# Reshaping a minibinder for a Shewanella SRPBCC protein

The target was an SRPBCC domain-containing protein from Shewanella.

Target sequence: MLRNTHFAAINLAQMSKNKRQTVRRSILLLIILIWPSLAQAGNVPLIKTDTIIIQAKANDLYNTLLSFDRYALWNPWLFEASGDPSLGGNVWAKLWLDGKEMESNHTIITLETNKAFCWRDEMWYSFLAGGERCRYLIQQDDGSTQVSGSFQFKGVISGLSYLLYKAQMQQGMSDELLGLKTYIESNQ

Starting minibinder sequence: ETEEERRAFEELRADTARLREMMFEEKRKSGDPNPPPSDATIAMIRRIIRKFRRYKELKRRRARQ

Folding the sequences together gives this model.
Amino acid sequence: MLRNTHFAAINLAQMSKNKRQTVRRSILLLIILIWPSLAQAGNVPLIKTDTIIIQAKANDLYNTLLSFDRYALWNPWLFEASGDPSLGGNVWAKLWLDGKEMESNHTIITLETNKAFCWRDEMWYSFLAGGERCRYLIQQDDGSTQVSGSFQFKGVISGLSYLLYKAQMQQGMSDELLGLKTYIESNQ
Amino acid sequence: ETEEERRAFEELRADTARLREMMFEEKRKSGDPNPPPSDATIAMIRRIIRKFRRYKELKRRRARQ
Repeated sequence: MLRNTHFAAINLAQMSKNKRQTVRRSILLLIILIWPSLAQAGNVPLIKTDTIIIQAKANDLYNTLLSFDRYALWNPWLFEASGDPSLGGNVWAKLWLDGKEMESNHTIITLETNKAFCWRDEMWYSFLAGGERCRYLIQQDDGSTQVSGSFQFKGVISGLSYLLYKAQMQQGMSDELLGLKTYIESNQ
Repeated sequence: ETEEERRAFEELRADTARLREMMFEEKRKSGDPNPPPSDATIAMIRRIIRKFRRYKELKRRRARQ
């Protein structure tokens, strides 16, 4: 009696992990077998915002960008977030895509104090259509900061993702930067 | 662009939106932040890949005209 319950509990845990890996492998095999040309889609253009000027020091902007639990106060695009603001940390967020909310997870891949903050998408489909996103800060002599953003779709269907979502990504990133500007300059 | 090309693009747009909705629902139902995709989700991915190949073919034909 106890032996069977113990084995069942252990097997359930193992099956959960193995099922995840099996499904990820199956998706990769289908892509490779059905559409080999998709495996060459890593060269999509970089999506960039305009550079804006924010009347604040880079340090204040950098700290605000890493304060994920406060995103709901200022970020019109990533309207809810939380996570670990360290290199390799996971960041969960909600955002708008096609008029619907979407949840995503990210890993911080670049932290250059007061200069740059980058993350990559970590959802299971990220090998298909995930991306890398950066925000850049350039402190000016007059106490203001130049701020810009970039995004690049990665993965085997990145060309389709770019075709479908370029405009929305560019608009969302621009809205985020303008929301940051409004928030910081109103609270100085 | 041709009518065939425009229709193919709109189908891709619709299918991709459905895929995103399916993924949201699977996450919501399971409570798992990164659930394995269902068989239906895998089938939709294969459908999108076939249609994207077709769309690129239609654009290539127009470019030669």

Every structure and binding outcome here was predicted by computation, not measured.

## The binder's two helices

Round 1 combined Thr16Val, Ile42Gln and Arg46Met, and the binder was predicted to be tighter than the starting design. In the binder's first helix, Val16 sat against the target's Leu164 and Tyr165 as threonine had, with a methyl in place of a hydroxyl, which plausibly suited those largely nonpolar neighbors.

In the second helix, Met46 reached the target's Leu33, where arginine had found no steady partner, while Gln42 only grazed the surface. The pose also shifted, bringing the binder's Arg20 against the target's Tyr165. No single edit could take the credit, and all three went forward as the running best.

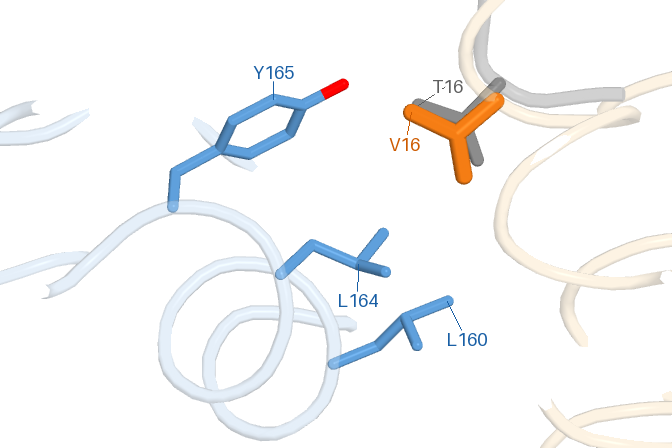
Thr16Val beside the target's Leu160, Leu164 and Tyr165, with the old side chain gray, the new one orange and target residues blue. Here and below, any dashes link polar atoms that lie close in one sampled model; only those that persist from model to model count as bonds in the text.

Round 2 tried Lys27Arg, and the modelled hold on the target was neither firmer nor looser than that of the running best. On the first helix, lysine had formed a salt bridge with the target's Glu103 and a hydrogen bond to its backbone. Arginine kept only the salt bridge, suggesting that either positive side chain could serve here. Lysine stayed.

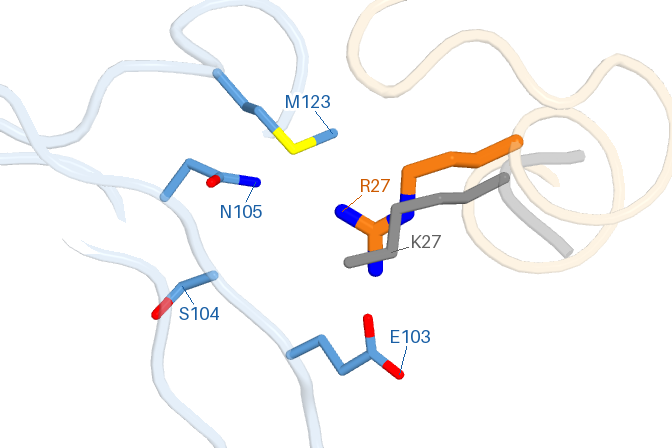
Lys27Arg with the target's Glu103, Ser104, Asn105 and Met123.

## The connecting loop and position 12

Round 3 tested Asp32Thr, and its predicted effect on binding was neutral. In the loop between the binder's helices, Asp32 had only brushed the target's Lys19, and threonine made no lasting contact. The pose shifted, with gains and losses elsewhere, but this side chain appeared to contribute little. The edit was not kept.

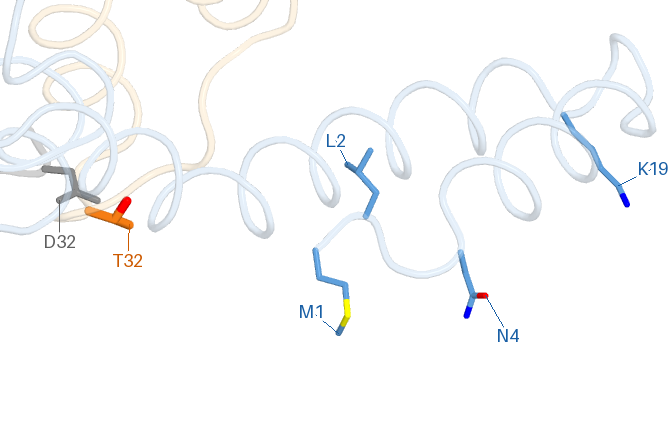
Asp32Thr with the target's Met1, Leu2, Asn4 and Lys19.

Round 4 made the single edit Leu12Gly, giving a binder expected to be far looser than the running best. Leu12 had rested on the target's Leu160 from the first helix, and without it the binder could not be placed with confidence. Glycine removes the hydrophobic side chain and also tends to destabilize helices, so either effect could have been responsible. Leucine was retained.

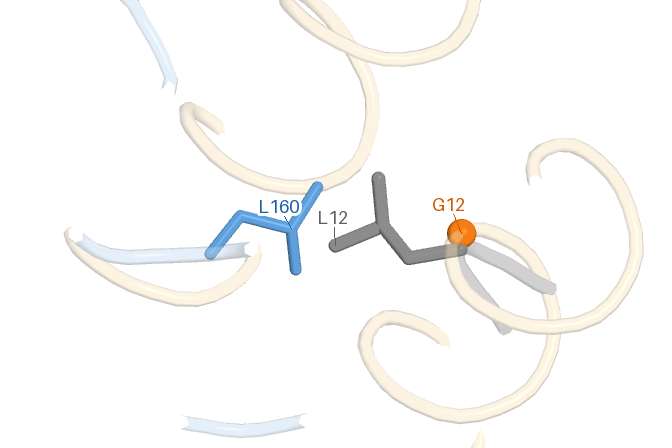
Leu12Gly near the target's Leu160, with the variant laid onto the earlier pose.

Round 5 brought together Leu12Gln, Asp32His, Pro33Ile and Phe52Tyr. Judged against the running best, the computed hold was far looser, and no reliable pose emerged. The two loop residues had been marginal, whereas the binder's Leu12 and Phe52 had both leaned on the target's Leu160. Polar glutamine at position 12 was a reasonable suspect after round 4, though these edits were not separated. None was kept.

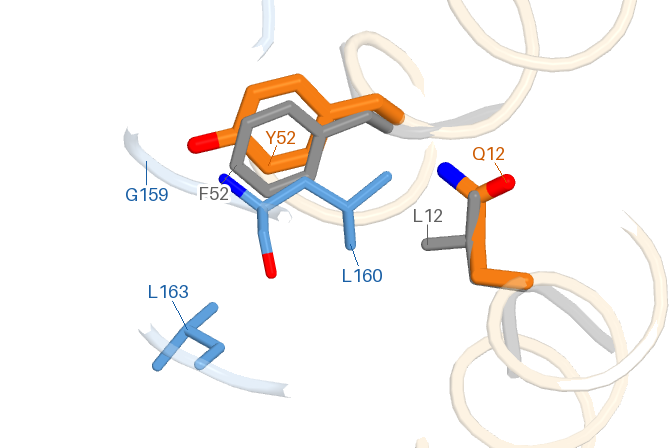
Phe52Tyr and Leu12Gln with the target's Gly159, Leu160 and Leu163.

## The loop and its flanking helices

Round 6 tested Met23Tyr, Asp32Tyr, Pro33Asn and Asn34Tyr, and the binding prediction was neutral. The binder's Tyr23 lay against the target's Trp124 and Tyr125, just as methionine had. In the loop, position 34 traded the target's Met123 and Trp124 for packing and a hydrogen bond with Glu122, while positions 32 and 33 had no steady partners. The shifted pose seemed to exchange contacts of similar worth, and the running best stood.

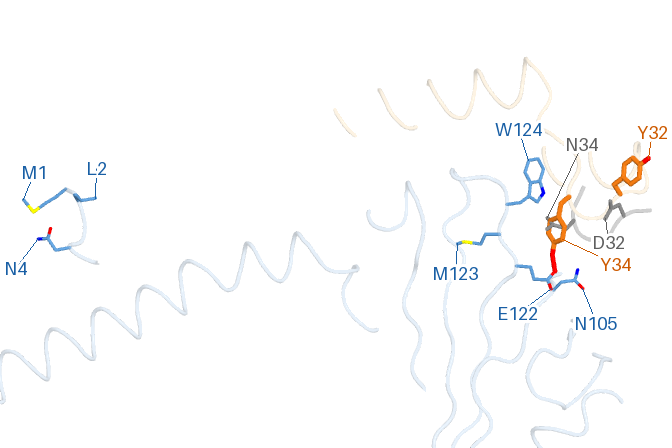
Asn34Tyr and Asp32Tyr with target residues including Asn105, Glu122, Met123 and Trp124.

Round 7 combined Lys27Arg, Pro36Tyr, Gln42Trp and Phe52Leu, for a binder predicted to be looser than the running best. The loop's Pro36 had nestled against the target's Thr22 and Val23, and the second helix's Phe52 against Gly159 and Leu160. The variant had no trustworthy pose, so its contacts could not explain the result. Since Lys27Arg had been neutral alone, suspicion fell on the other edits, but all four were dropped.

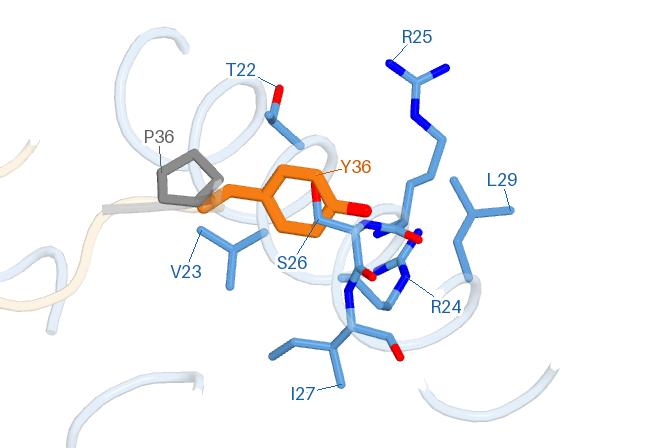
Pro36Tyr laid onto the earlier pose, with target residues including Thr22, Val23 and Ser26.

Round 8 introduced Arg13Glu, Asp32Leu, Met46Leu and Phe52Met, and the modelled grip was far weaker than that of the running best. The binder's Arg13 had lain against the target's Leu164, Met46 against Leu33, and Phe52 against Gly159 and Leu160. Reversing a charge while reshaping two hydrophobic side chains may have disturbed the fit of both helices, but the new placement was too uncertain to tell. The set was discarded.

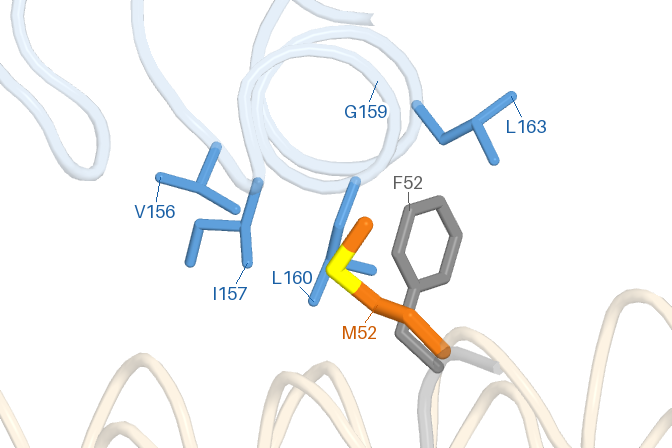
Phe52Met laid onto the earlier pose, with target residues including Gly159, Leu160 and Leu163.

Round 9 tested Pro37Phe alone, and the predicted effect on binding was strongly favorable. In the binder's loop, proline had touched the target's Ser26 and Trp124. Phenylalanine instead met Tyr125 and Phe127, and its larger, flat ring probably suited that aromatic patch.

The pose shifted as well. The binder's Phe24 gained the target's Trp124 and Tyr125, and Val16 gained Leu160, while the losses included a backbone hydrogen bond from the binder's Pro35 to the target's Trp124. Some of the benefit may therefore have come from reseating the whole binder. Phe37 joined the running best.

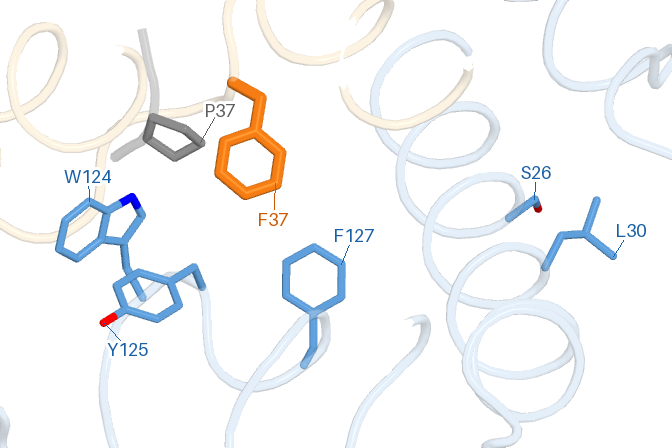
Pro37Phe with the target's Ser26, Leu30, Trp124, Tyr125 and Phe127.

## The helix faces turned toward the target

Round 10 tried Arg20Tyr, and the binder was computed to be far looser than the running best. From the first helix, arginine had made a salt bridge with the target's Asp98, lain against Met102 and hydrogen-bonded to Tyr165. In a shifted pose, tyrosine instead touched the target's Ala129 and hydrogen-bonded to Ser161, while the binder's Phe24 lost its aromatic partners. The long, charged arginine likely helped hold the helix in register, and it stayed.

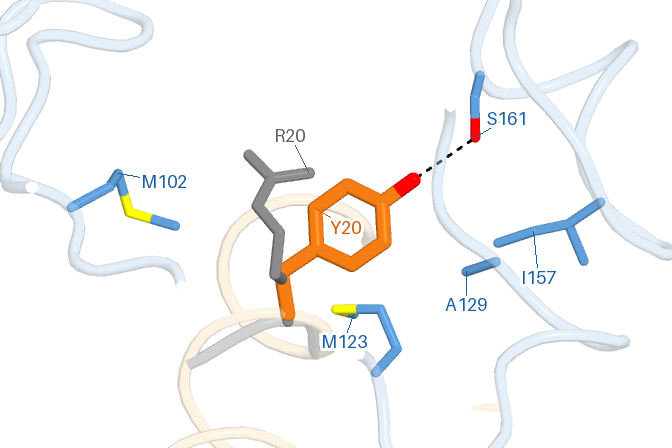
Arg20Tyr with target residues including Met102, Ala129 and Ser161, the old binder laid onto the new pose.

Round 11 combined Phe9Val, Met23Leu, Ile45Leu and Phe52Tyr. Compared with the running best, the predicted hold was firmer. The binder's Tyr52 kept the target's Gly159 and Leu160 and added Leu163, while the smaller Val9 only skimmed Leu163 and Leu164, where phenylalanine had packed. The binder's Leu23 and Leu45 preserved contacts with the target's Tyr125 and Leu128, respectively.

Elsewhere, the binder's Arg13 gained a hydrogen bond to the backbone of the target's Leu164, and Phe37 reached Leu128. All four edits went forward, with the credit unresolved. Tyrosine was evidently tolerated at position 52 here, which added to the suspicion on Leu12Gln in round 5.

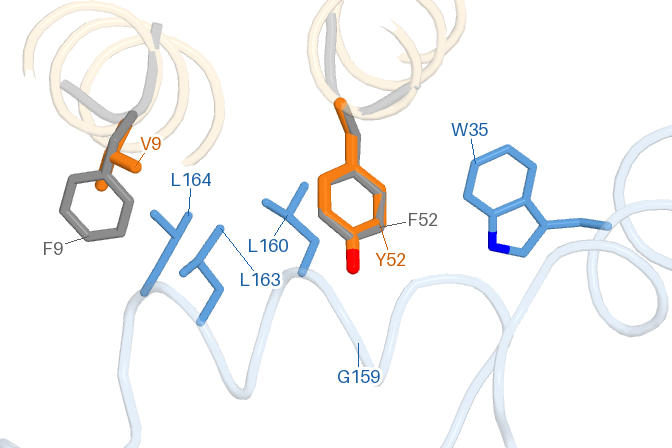
Phe52Tyr and Phe9Val with the target's Trp35, Gly159, Leu160, Leu163 and Leu164, the old binder laid onto the new pose.

Round 12 tested Arg13Leu, Leu23Ala and Ile49Ala, and the binding prediction was strongly unfavorable. The binder's Leu13 lay against the target's Leu164 and Tyr165, but its side chain could not supply arginine's hydrogen bond. Ala23 still touched the target's aromatic patch, and position 49 moved from the target's Trp35 to Leu33. As the pose shifted, the binder's Phe37 lost Phe127 and Leu128. The missing bond and smaller side chains may both have mattered, and no edit was kept.

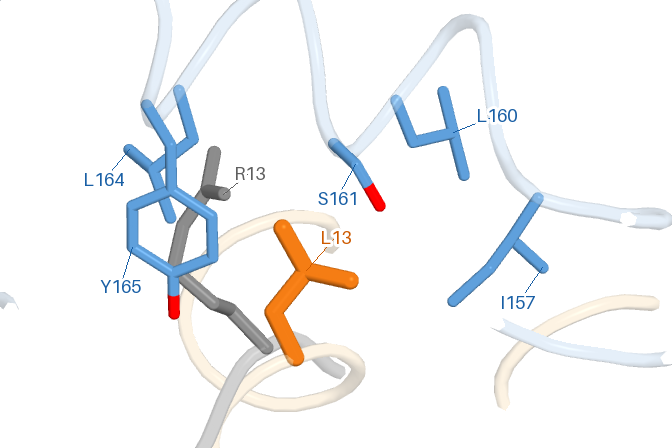
Arg13Leu with target residues including Leu160, Leu164 and Tyr165, the old binder laid onto the new pose.

## Along the first helix and beyond

Round 13 made the edits Leu12Asp, Glu21Asp and Pro33Ser, giving a binder expected to be far looser than the running best. No dependable pose was found. The binder's Glu21 and Pro33 had made only glancing contacts, so the likeliest cause was a charged aspartate where leucine had met the target's Leu160. That inference also fitted the results with glycine and glutamine at position 12. The running best was unchanged.

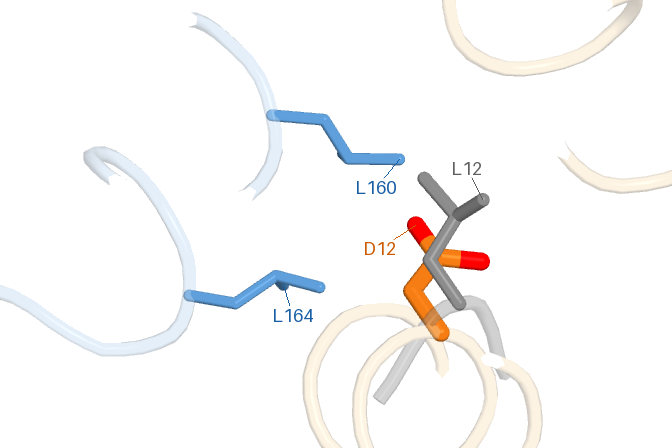
Leu12Asp with the target's Leu160 and Leu164.

Round 14 combined Glu1Met, Phe24Asp, Met46Ala and Arg53Ala, and the computed hold was far looser than that of the running best. The binder's Phe24 had covered the target's Trp124 and Tyr125, but aspartate scarcely reached Tyr125. On the second helix, the alanines at 46 and 53 gave up the target's Ile31 and Trp35, respectively. Position 1 had no steady contact either way. Lost packing on both helices was a plausible cause, and the edits were set aside.

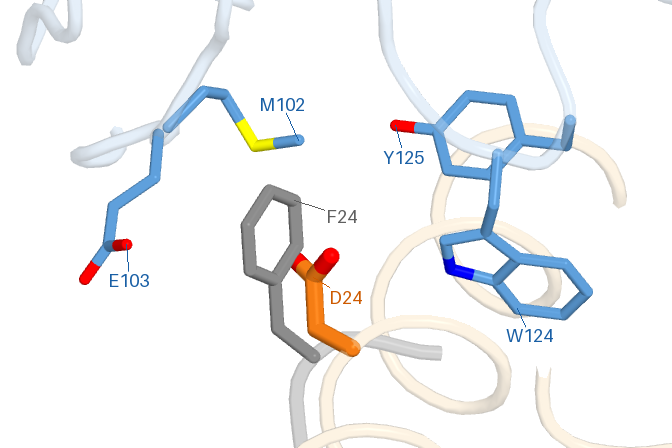
Phe24Asp with the target's Met102, Glu103, Trp124 and Tyr125.

Round 15 tested Arg13Phe, Ala17Ile and Phe24Leu, and their predicted effect on binding was strongly unfavorable. These first-helix edits removed the group that hydrogen-bonded to the target's Leu164, added bulk at a position with no steady partner, and took away the ring facing the target's Trp124 and Tyr125. Without a convincing pose for the variant, the contacts could not show which mattered most. None was carried forward.

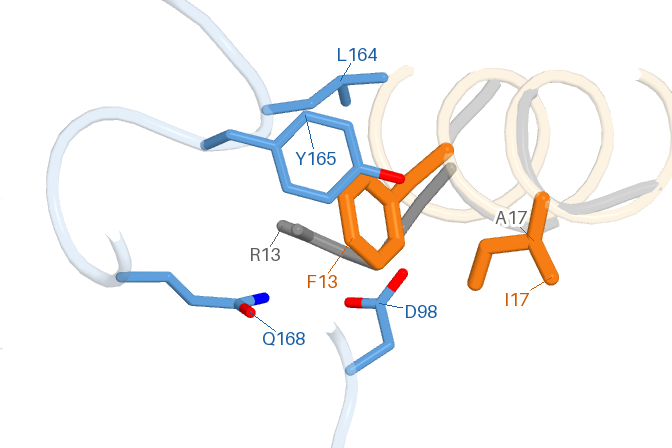
Arg13Phe and Ala17Ile laid onto the earlier pose, with the target's Asp98, Leu164, Tyr165 and Gln168.

Round 16 tried Leu19Val, and the binder was predicted to be on par with the running best. On the first helix, Leu19 had only grazed the target's Leu128, and the shorter valine made no consistent contact. There was apparently little to lose at this position, and leucine stayed.

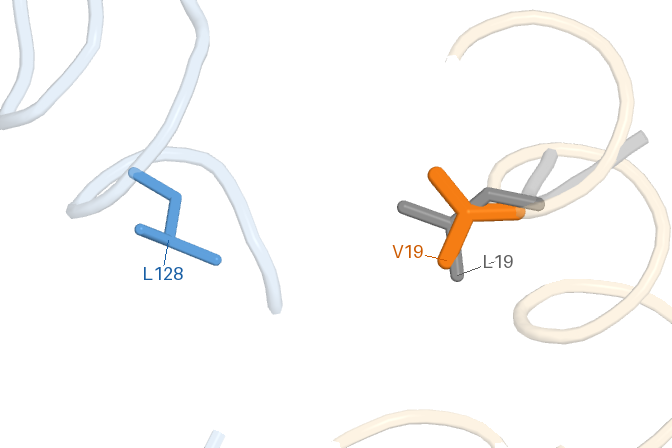
Leu19Val with the target's Leu128.

## The whole interface

The best design overall came from round 11 and was predicted to bind far better than the start. It carried Phe9Val, Thr16Val, Met23Leu, Pro37Phe, Ile42Gln, Ile45Leu, Arg46Met and Phe52Tyr.

Final sequence: ETEEERRAVEELRADVARLREMLFEEKRKSGDPNPPFSDATQAMLMRIIRKYRRYKELKRRRARQ

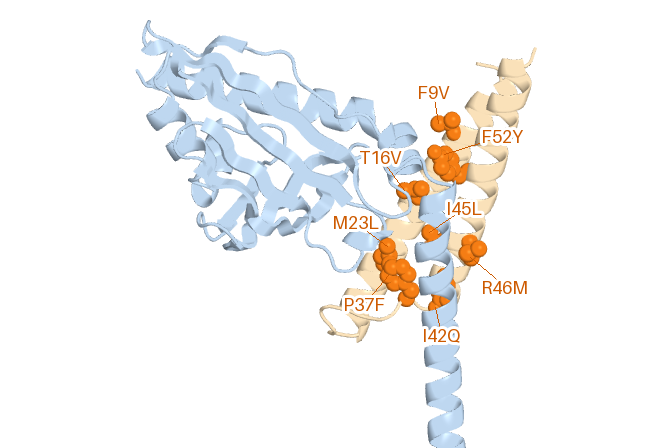
The final complex, with the target pale blue, the binder pale orange and side chains that differ from the start as orange spheres.

The predictions favored a broad hydrophobic face with a few polar anchors. The clearest gain came from phenylalanine at binder position 37, which ended up among the target's Leu28, Tyr125, Phe127 and Leu128. Single edits also supported leucine at 12, against the target's Leu160, and arginine at 20, linking the target's Asp98 and Tyr165.

Evidence for the other positions came from grouped edits and was less certain. On the first helix, the favored design had arginine at 13 for the target's Leu164 backbone, valine at 16 for the surrounding nonpolar patch, and leucine at 23 and phenylalanine at 24 for the aromatic patch around Tyr125. On the second, the binder's Leu45, Met46, Ile49 and Arg53 covered the target's Leu128, Ile31 and Trp35, with an aromatic ring at 52 over Gly159 and Leu160.

Binder positions 19, 27 and 32 tolerated the single edits tried, with no predicted gain. The predictions argued against glycine, polar or charged residues at 12 and against trading Arg20 for tyrosine. More tentatively, they also disfavored replacing Arg13, removing the rings at 24 and 52, or trimming the second helix's contact residues to alanine.